# Shaping a nanobody against a toxin from Aurantimonas

The target is a toxin from Aurantimonas sp. 22II-16-19i.

Target sequence, possibly a single domain of the protein: MKIAWSDEKDAILKQQYGFGFDRVVVALSAERLLDERAHPNRVRYPHQYQWIVEIDGYAWVVPFVRRADGVFFKTMYPSRKATKHYLESRK

Starting nanobody, numbered sequentially along the chain: QVQLVESGGGSAQPGGSLRLSCAVSGSTDNIEAGGWFRQAPGKQRELVARILSDDSYTNYADSVKGRFTISRDNGWNTVYLQSNSLKPEDSAVYYCNVIQETPDGWGAYDYWGQGTQVTVSS

Predicted complex (target, then binder):
């Protein structure tokens, strides 16, 4: 599976959070994927999904587009709701 | 929309303290993170401190750990940076940032203030 992202977006995220998309790849490799969600508007966005990953004890939402040969990460941001749901409930 | 205005900057002696405030106005629903960043002349902007919607989750640059404390009110109306034991290398323009999840939950907006100057004499 090929994982790609915009270098420009990655730089913005690194400035915002102190890390970027590479931490998502590390989390996936460390089996820290908590869930996958499909975009609810399947007609408009049939290829858009979200991964929920654990980074440093908190859940991060990673919207992405699925392609034939892999995924393209769009952004990432932390989620209190996802943290409560997936991590504090002992998945 | 969200607007951010920083205040509390100014001059300090080494070892002194400043309390920076970021007034957050507009729609504060779905803010997931806030932060303080700084940029010294000729350097890239760097993260100083970050606080999440669960405010027990904070993160600090190594250069400020133990000296700076980020906090916020429950409603995201203000984000604070208490800057103690100031050093000349802390001199920079300090910027506030918040991250707000989009209404559909499939993206995020980021907002930045105009910055406030902190100058610590050598």
């Amino acid at each position: 599976m090929k994982i790609a992202w915009s270098d420009e977006k990655d730089a913005i995220l690194k400035q915002q959070y102190g890390f970027g998309f590479d931490r998502v790849v590390v989390a996936l490799s460390a089996e820290r994927l908590l869930d996958e969600r499909a975009h609810p508007n399947r007609v408009r966005y049939p290829h858009q999904y979200q991964w929920i990953v654990e980074i440093d004890g908190y859940a991060w939402v990673v919207p992405f587009v699925r392609r034939a040969d892999g995924v393209f990460f769009k952004t990432m941001y932390p989620s209190r709701k996802a943290t409560k749901h997936y991590l504090e409930s002992r998945k | 929309q969200v607007q951010l205005v920083e205040s509390g900057g100014g001059s300090a002696q080494p070892g002194g303290s400043l309390r920076l405030s970021c007034a957050v106005s507009g729609s504060t629903d779905n803010i997931e993170a806030g932060g303080w960043f700084r940029q010294a002349p000729g350097k890239q902007r760097e993260l100083v401190a970050r606080i999440l919607s669960d405010d027990s989750y904070t993160n600090y640059a190594d250069s400020v750990k133990g000296r700076f404390t980020i906090s916020r009110d429950n409603g995201w109306n203000t984000v604070y940076l208490q800057s103690n034991s100031l050093k000349p290398e802390d001199s920079a323009v300090y910027y506030c940032n918040v991250i707000q999840e989009t209404p559909d939950g499939w993206g995020a907006y980021d907002y930045w203030g105009q910055g406030t100057q902190v100058t610590v004499s050598s």

All structures and binding outcomes here are computed predictions, with no experiment behind them.

## 1. W to Q at position 106

With W to Q at position 106, in CDR3, predicted affinity sinks far below that of the running best, here the starting design. The tryptophan lies against target R37, A38, H39, P40, Y49 and Q50, whereas the glutamine variant cannot be placed reliably on the target. A narrow, polar side chain probably cannot cover the surface that the broad indole ring does.

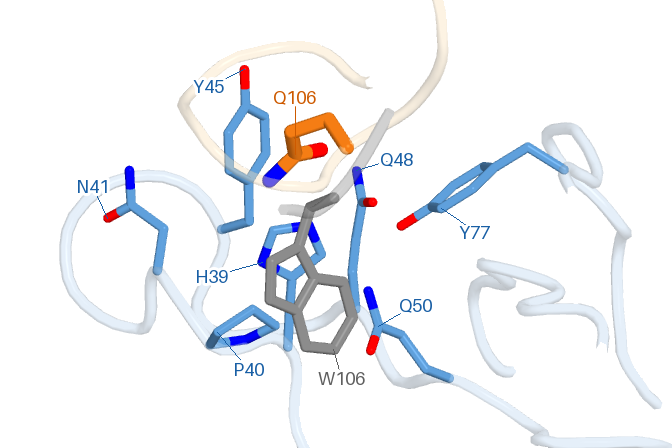
W to Q at position 106, with the old side chain in gray, the new one in orange and target residues, including H39, P40 and Q50, in blue. Here and below, any dashes link polar atoms that lie close in one sampled model; the text counts only contacts that most of the models share.

## 2. W to G at position 106

Computed against the running best, W to G at position 106 is strongly negative for binding. Glycine offers no side chain to the patch around target H39 and P40, and no dependable complex emerges. Together with the glutamine result, this suggests that the tryptophan is an anchor. It stays.

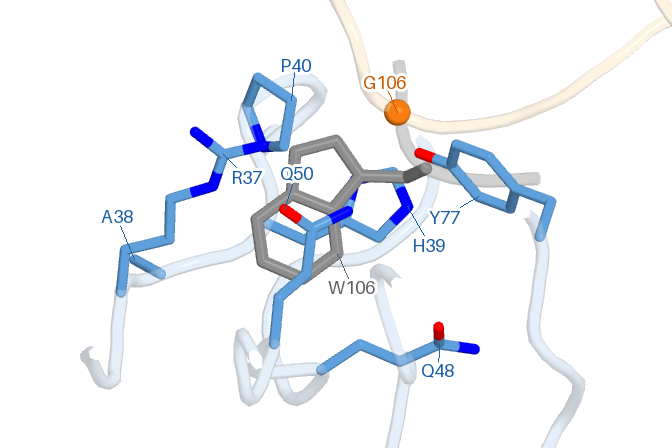
W to G at position 106, beside target R37, A38, H39, P40 and Q50.

## 3. Positions 54, 99 and 108

What D to N at position 54, I to V at position 99 and A to V at position 108 together produce is weaker predicted binding. In the running best, D54 of CDR2 rests against target Y58 and R80, while I99 and A108 of CDR3 meet target Y17 and Y77, respectively. Each mutation is conservative, yet the variant's placement is uncertain, and the loss cannot be assigned to any one of them. The set is dropped.

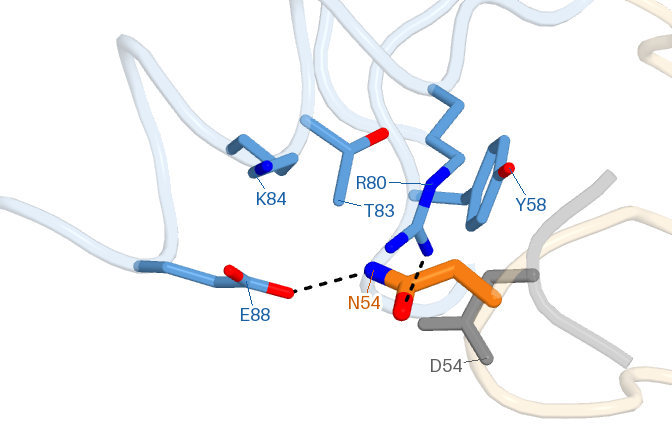
D to N at position 54, with target Y58, R80, K84 and E88.

## 4. D to T at position 54

D to T at position 54 is predicted to reduce binding relative to the running best. The aspartate sits near the similarly charged target E88, so a neutral residue might seem helpful, but the variant has no well-defined binding mode. Aspartate's shape may suit target Y58, or its charge may complement target R80, enough to outweigh the repulsion. D54 is retained.

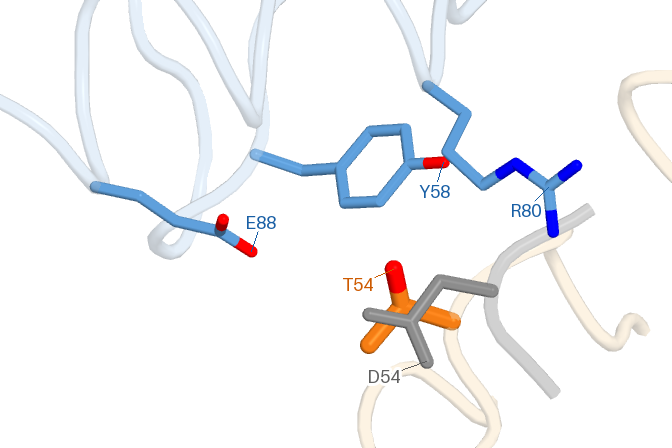
D to T at position 54, with target Y58, R80 and E88.

## 5. Positions 52, 53 and 107

Upon mutation of L to D at position 52, S to P at position 53 and G to P at position 107, the complex is expected to form far less readily. Binder L52 normally nestles against target Y58 and P78, S53 makes a backbone hydrogen bond to target R80, and G107 only grazes target Y77. The new contacts cannot be trusted. Aspartate brings charge to a hydrophobic contact, and proline restricts the backbone and removes its amide hydrogen, so several causes are plausible. None of these mutations is kept.

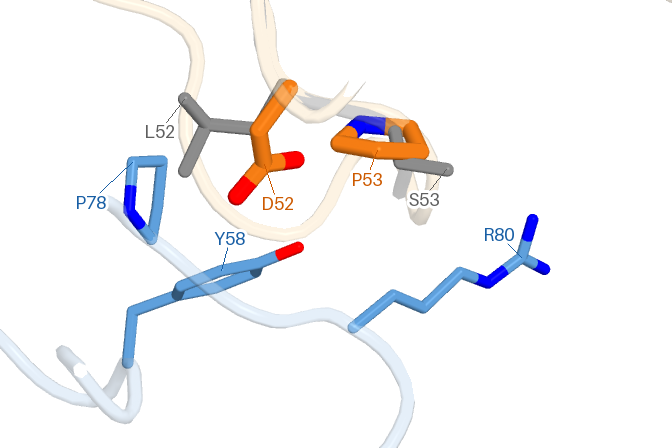
L to D at position 52 and S to P at position 53, with the variant laid onto the earlier design's pose beside target Y58, P78 and R80.

## 6. G to D at position 105

With G to D at position 105, predicted affinity stays about level with the running best. This CDR3 residue keeps its backbone hydrogen bonds to target Q50 and Y77 and gains a salt bridge to target K81, while binder D54 loses contact with target R80. Salt bridges often yield little once the cost of shedding water is paid, which may be the case here. The mutation is not adopted.

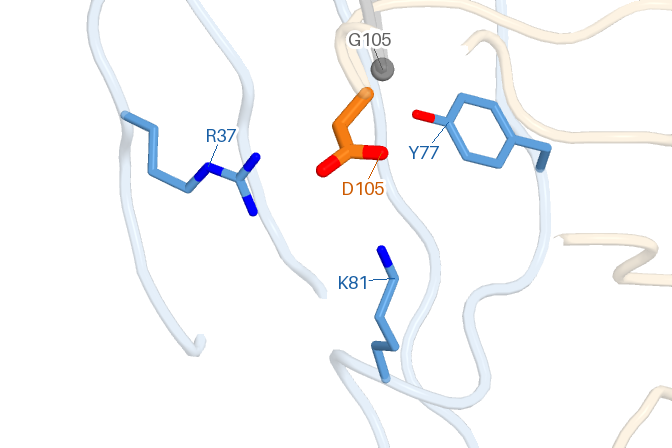
G to D at position 105, near target R37, Y77 and K81.

## 7. I to F at position 99

The computed effect of I to F at position 99 is strongly negative for binding. Isoleucine lies against target Y17, and although phenylalanine could in principle stack with that ring, the variant finds no convincing fit. The site may lack room for a larger, rigid side chain, and isoleucine remains.

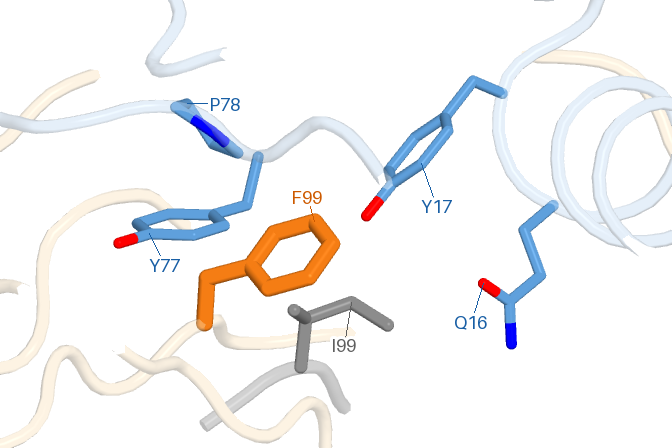
I to F at position 99, with target Q16, Y17, Y77 and P78.

## 8. E to K at position 32

What E to K at position 32 produces is much weaker predicted binding. The CDR1 glutamate touches target P78 and S79 and hydrogen bonds to the backbone of target R80. With lysine, the arrangement of the complex is unresolved. Its side chain cannot accept a hydrogen bond and would bring positive charge toward target R80, either of which could explain the loss. E32 stays.

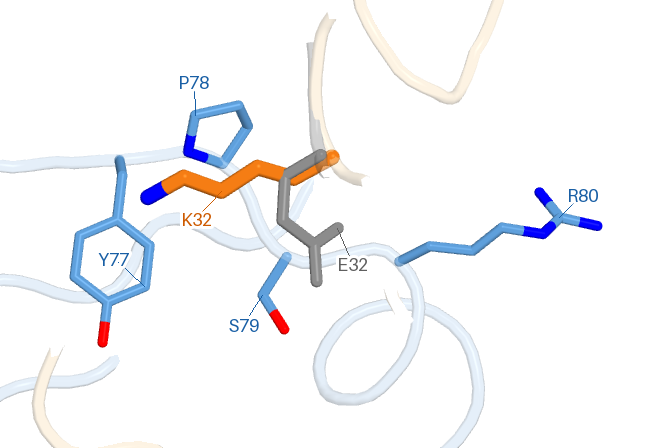
E to K at position 32, beside target Y77, P78, S79 and R80.

## 9. Positions 52, 99 and 101

Together, L to Y at position 52, I to Y at position 99 and E to W at position 101 reduce modelled binding sharply. Beforehand, binder L52 meets target Y58 and P78, I99 meets target Y17, and E101 both touches and hydrogen bonds to target Y77. Afterward, no reliable geometry is found. The aromatic rings may crowd the interface, and the glutamate's bond may be missed, but these effects cannot be separated. The set is discarded.

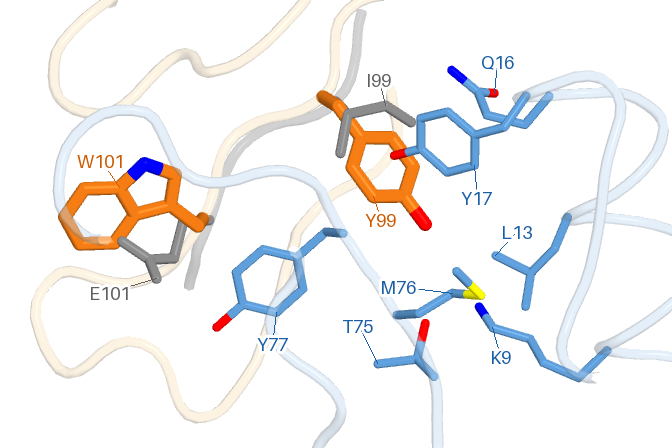
I to Y at position 99 and E to W at position 101, with target residues including Q16, Y17 and Y77.

## 10. Positions 53, 107 and 110

Upon mutation of S to Y at position 53, G to P at position 107 and D to M at position 110, the complex is predicted to form about as readily as before. The nanobody, however, sits differently. Its Y53 only brushes target R80, losing serine's backbone hydrogen bond, and residue 107 shifts its faint contact from target Y77 to Q16.

Where binder D110 touches and hydrogen bonds to target Q16, M110 bonds to it backbone to backbone and lies against target Y17, F19 and W60. This hydrophobic contact may offset the loss at CDR2. The running best is unchanged.

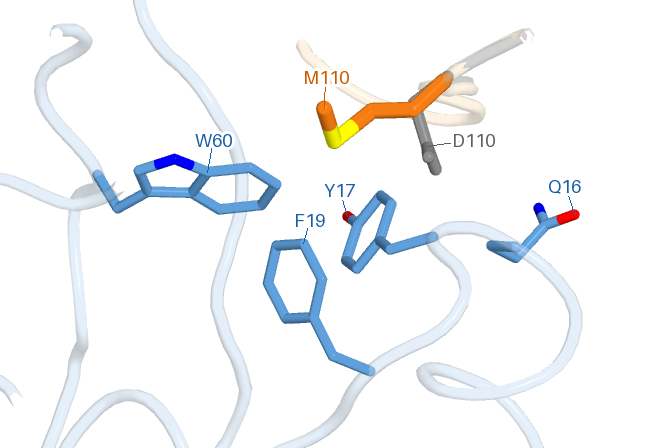
D to M at position 110, with the old binder laid onto the new pose beside target Q16, Y17, F19 and W60.

## 11. S to I at position 53

With S to I at position 53, expected affinity falls far below the running best. Serine fits against target R80 and bonds to it through the binder's backbone, while the isoleucine variant has no trustworthy placement. Bulk probably suits this close approach poorly, consistent with tyrosine being tolerated in a complex that is arranged differently. Isoleucine is not kept.

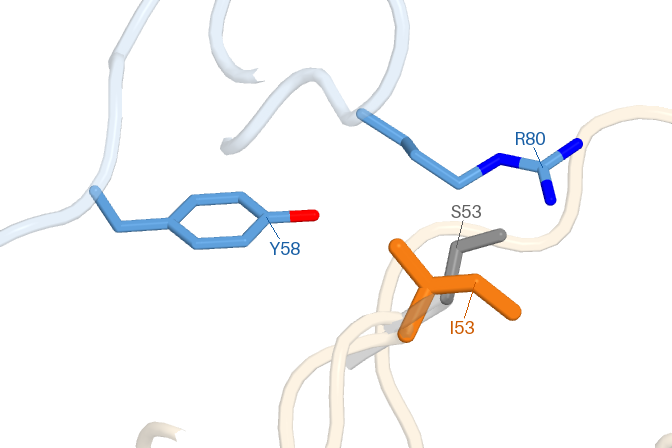
S to I at position 53, with target Y58 and R80.

## 12. D to R at position 54

Computed against the running best, D to R at position 54 is strongly negative for binding. Arginine might have paired with target E88, but aspartate's contacts with target Y58 and R80 give way to an ill-defined complex. Extra length and repulsion from target R80 may explain why it fares worse than threonine. Aspartate stays.

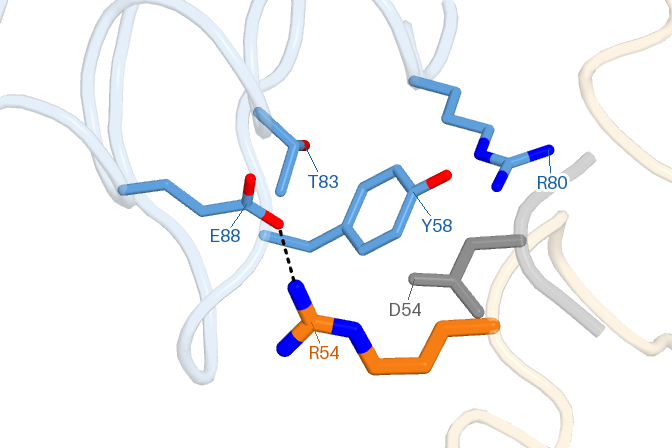
D to R at position 54, among target Y58, R80, T83 and E88.

## 13. L to T at position 52

L to T at position 52 produces much weaker predicted binding. Leucine lies against the rings of target Y58 and P78, and with threonine the nanobody's position becomes doubtful. The shorter, more polar side chain probably cannot fill this hydrophobic contact, so leucine is retained.

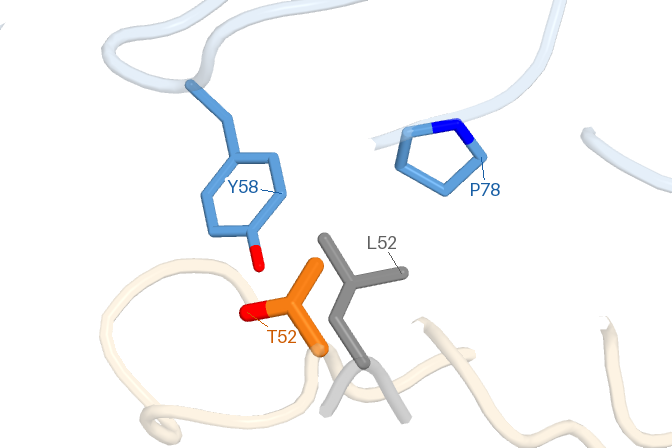
L to T at position 52, beside target Y58 and P78.

## 14. S to A at position 53

What S to A at position 53 does to predicted binding is improve it. Alanine preserves both the backbone hydrogen bond and the contact with target R80, although binder D54 no longer touches that arginine. The contacts do not explain the gain, but removing a hydroxyl may make this small residue easier to bury. The variant becomes the running best.

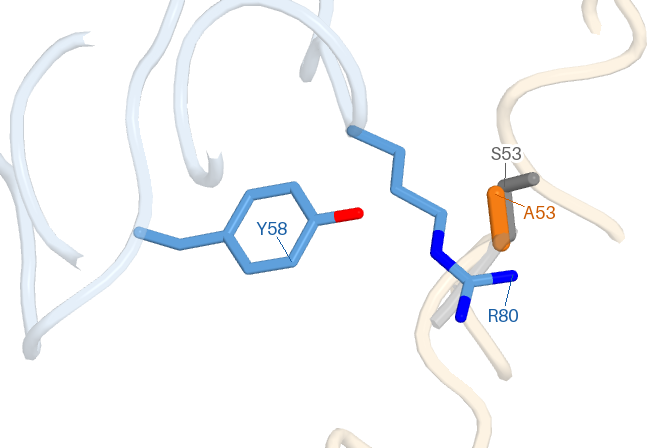
S to A at position 53, with target Y58 and R80.

## 15. Positions 32, 106 and 108

Upon mutation of E to M at position 32, W to Q at position 106 and A to Y at position 108, the complex is expected to form far less readily. The variant, which cannot be positioned with any certainty, lacks the glutamate that bonds to target R80's backbone and the ring that covers target H39, P40 and their neighbors. It also adds bulk where alanine meets target Y77. The tryptophan mutation is very damaging alone in trial 1 and may suffice here. All three are dropped.

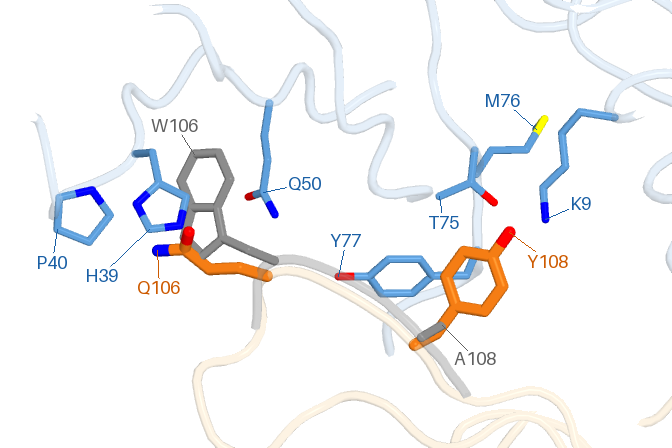
W to Q at position 106 and A to Y at position 108, with the variant laid onto the earlier design's pose near target H39, P40, Q50 and Y77.

## 16. G to R at position 105

With G to R at position 105, predicted affinity rises above the running best. The backbone hydrogen bonds to target Q50 and Y77 persist, but the arginine lies near target R37 and K81, both also positive. These contacts do not account for the improvement, and simple charge pairing would have favored the aspartate of trial 6. R105 is carried forward with A53.

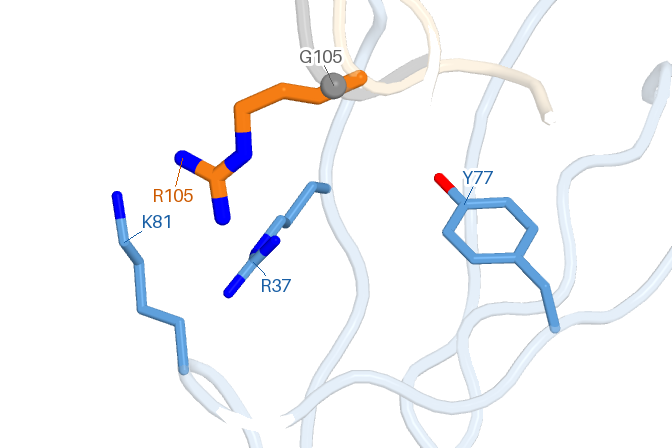
G to R at position 105, near target R37, Y77 and K81.

## 17. A to V at position 108

Computed against the running best, A to V at position 108 is essentially flat for binding. Valine rests on target Y77 just as alanine does. There appears to be room for its extra methyl groups but little reward for them, and the running best stands.

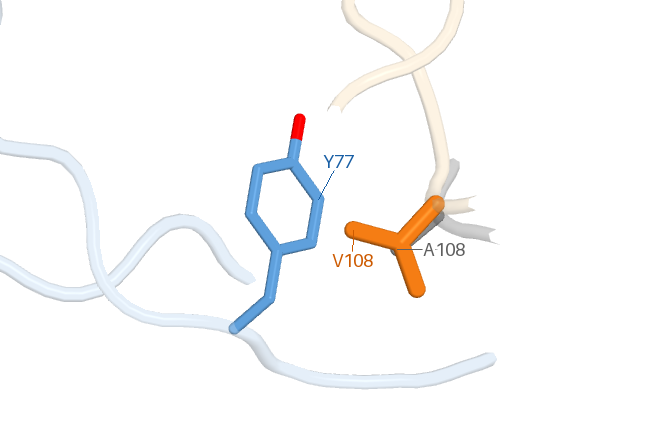
A to V at position 108, beside target Y77.

## 18. Positions 50, 108 and 110

What R to L at position 50, A to V at position 108 and D to N at position 110 together produce is tighter predicted binding. In CDR2, leucine gives up arginine's hydrogen bonds to the backbone of target Q16 and Y17 but still lies against Y17. Binder V108 keeps the contact with target Y77, while N110 loses aspartate's hydrogen bond to target Q16 and only skims it. Elsewhere, binder L47 gains contact with target Y17, W106 reaches target P63, and E32 draws away from target P78.

A more hydrophobic setting for target Y17 may outweigh the lost bonds. Valine alone changes little in trial 17, which points to the other mutations or to the combination, without singling one out. All three are kept.

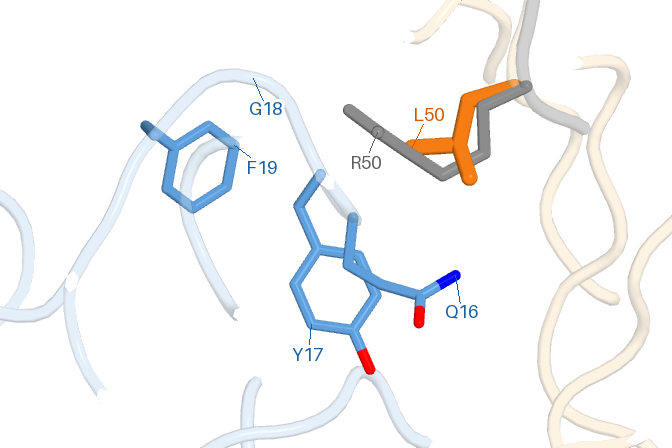
R to L at position 50, with target Q16, Y17, G18 and F19.

## The resulting design

The best design overall comes from trial 18 and is predicted to bind far better than the starting nanobody, with a confidently modelled interface. It carries R to L at position 50, S to A at position 53, G to R at position 105, A to V at position 108 and D to N at position 110.

Final sequence: QVQLVESGGGSAQPGGSLRLSCAVSGSTDNIEAGGWFRQAPGKQRELVALILADDSYTNYADSVKGRFTISRDNGWNTVYLQSNSLKPEDSAVYYCNVIQETPDRWGVYNYWGQGTQVTVSS

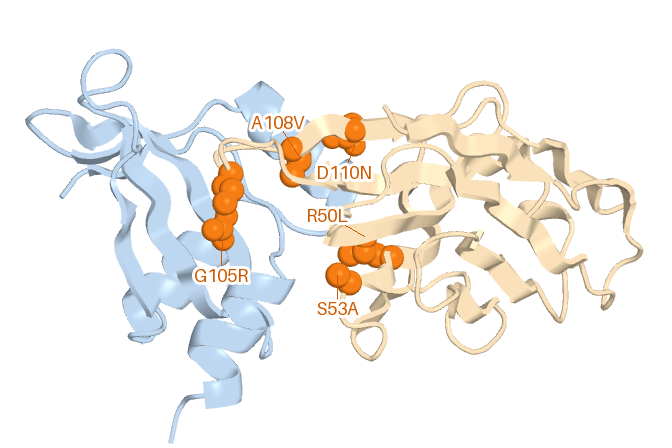
The whole final complex, with the target in pale blue, the binder in pale orange and the side chains that differ from the start as orange spheres.

## What this target wants from a binder

In CDR3, the predictions favor tryptophan at 106, spread over the patch around target H39 and P40. Beside it, residue 105 bonds through its backbone to target Q50 and Y77, with arginine the best side chain tried. Binder E101 and a small hydrophobic residue at 108 also meet target Y77.

Around target Y58 and P78 to R80, they favor glutamate at binder position 32, leucine at 52, alanine at 53 and aspartate at 54. Near target Q16 and Y17, they favor aliphatic residues: isoleucine at 99 and leucine at 50, the latter tested only alongside V108 and N110.

The predictions argue against removing the ring at 106, reversing the charge at 32 or 54, placing a short polar residue at 52, and adding bulk at 53 or 99 in this binding mode. Nearby charge alone is a poor guide, since neither relieving an apparent repulsion at 54 nor adding a salt bridge at 105 improves modelled binding.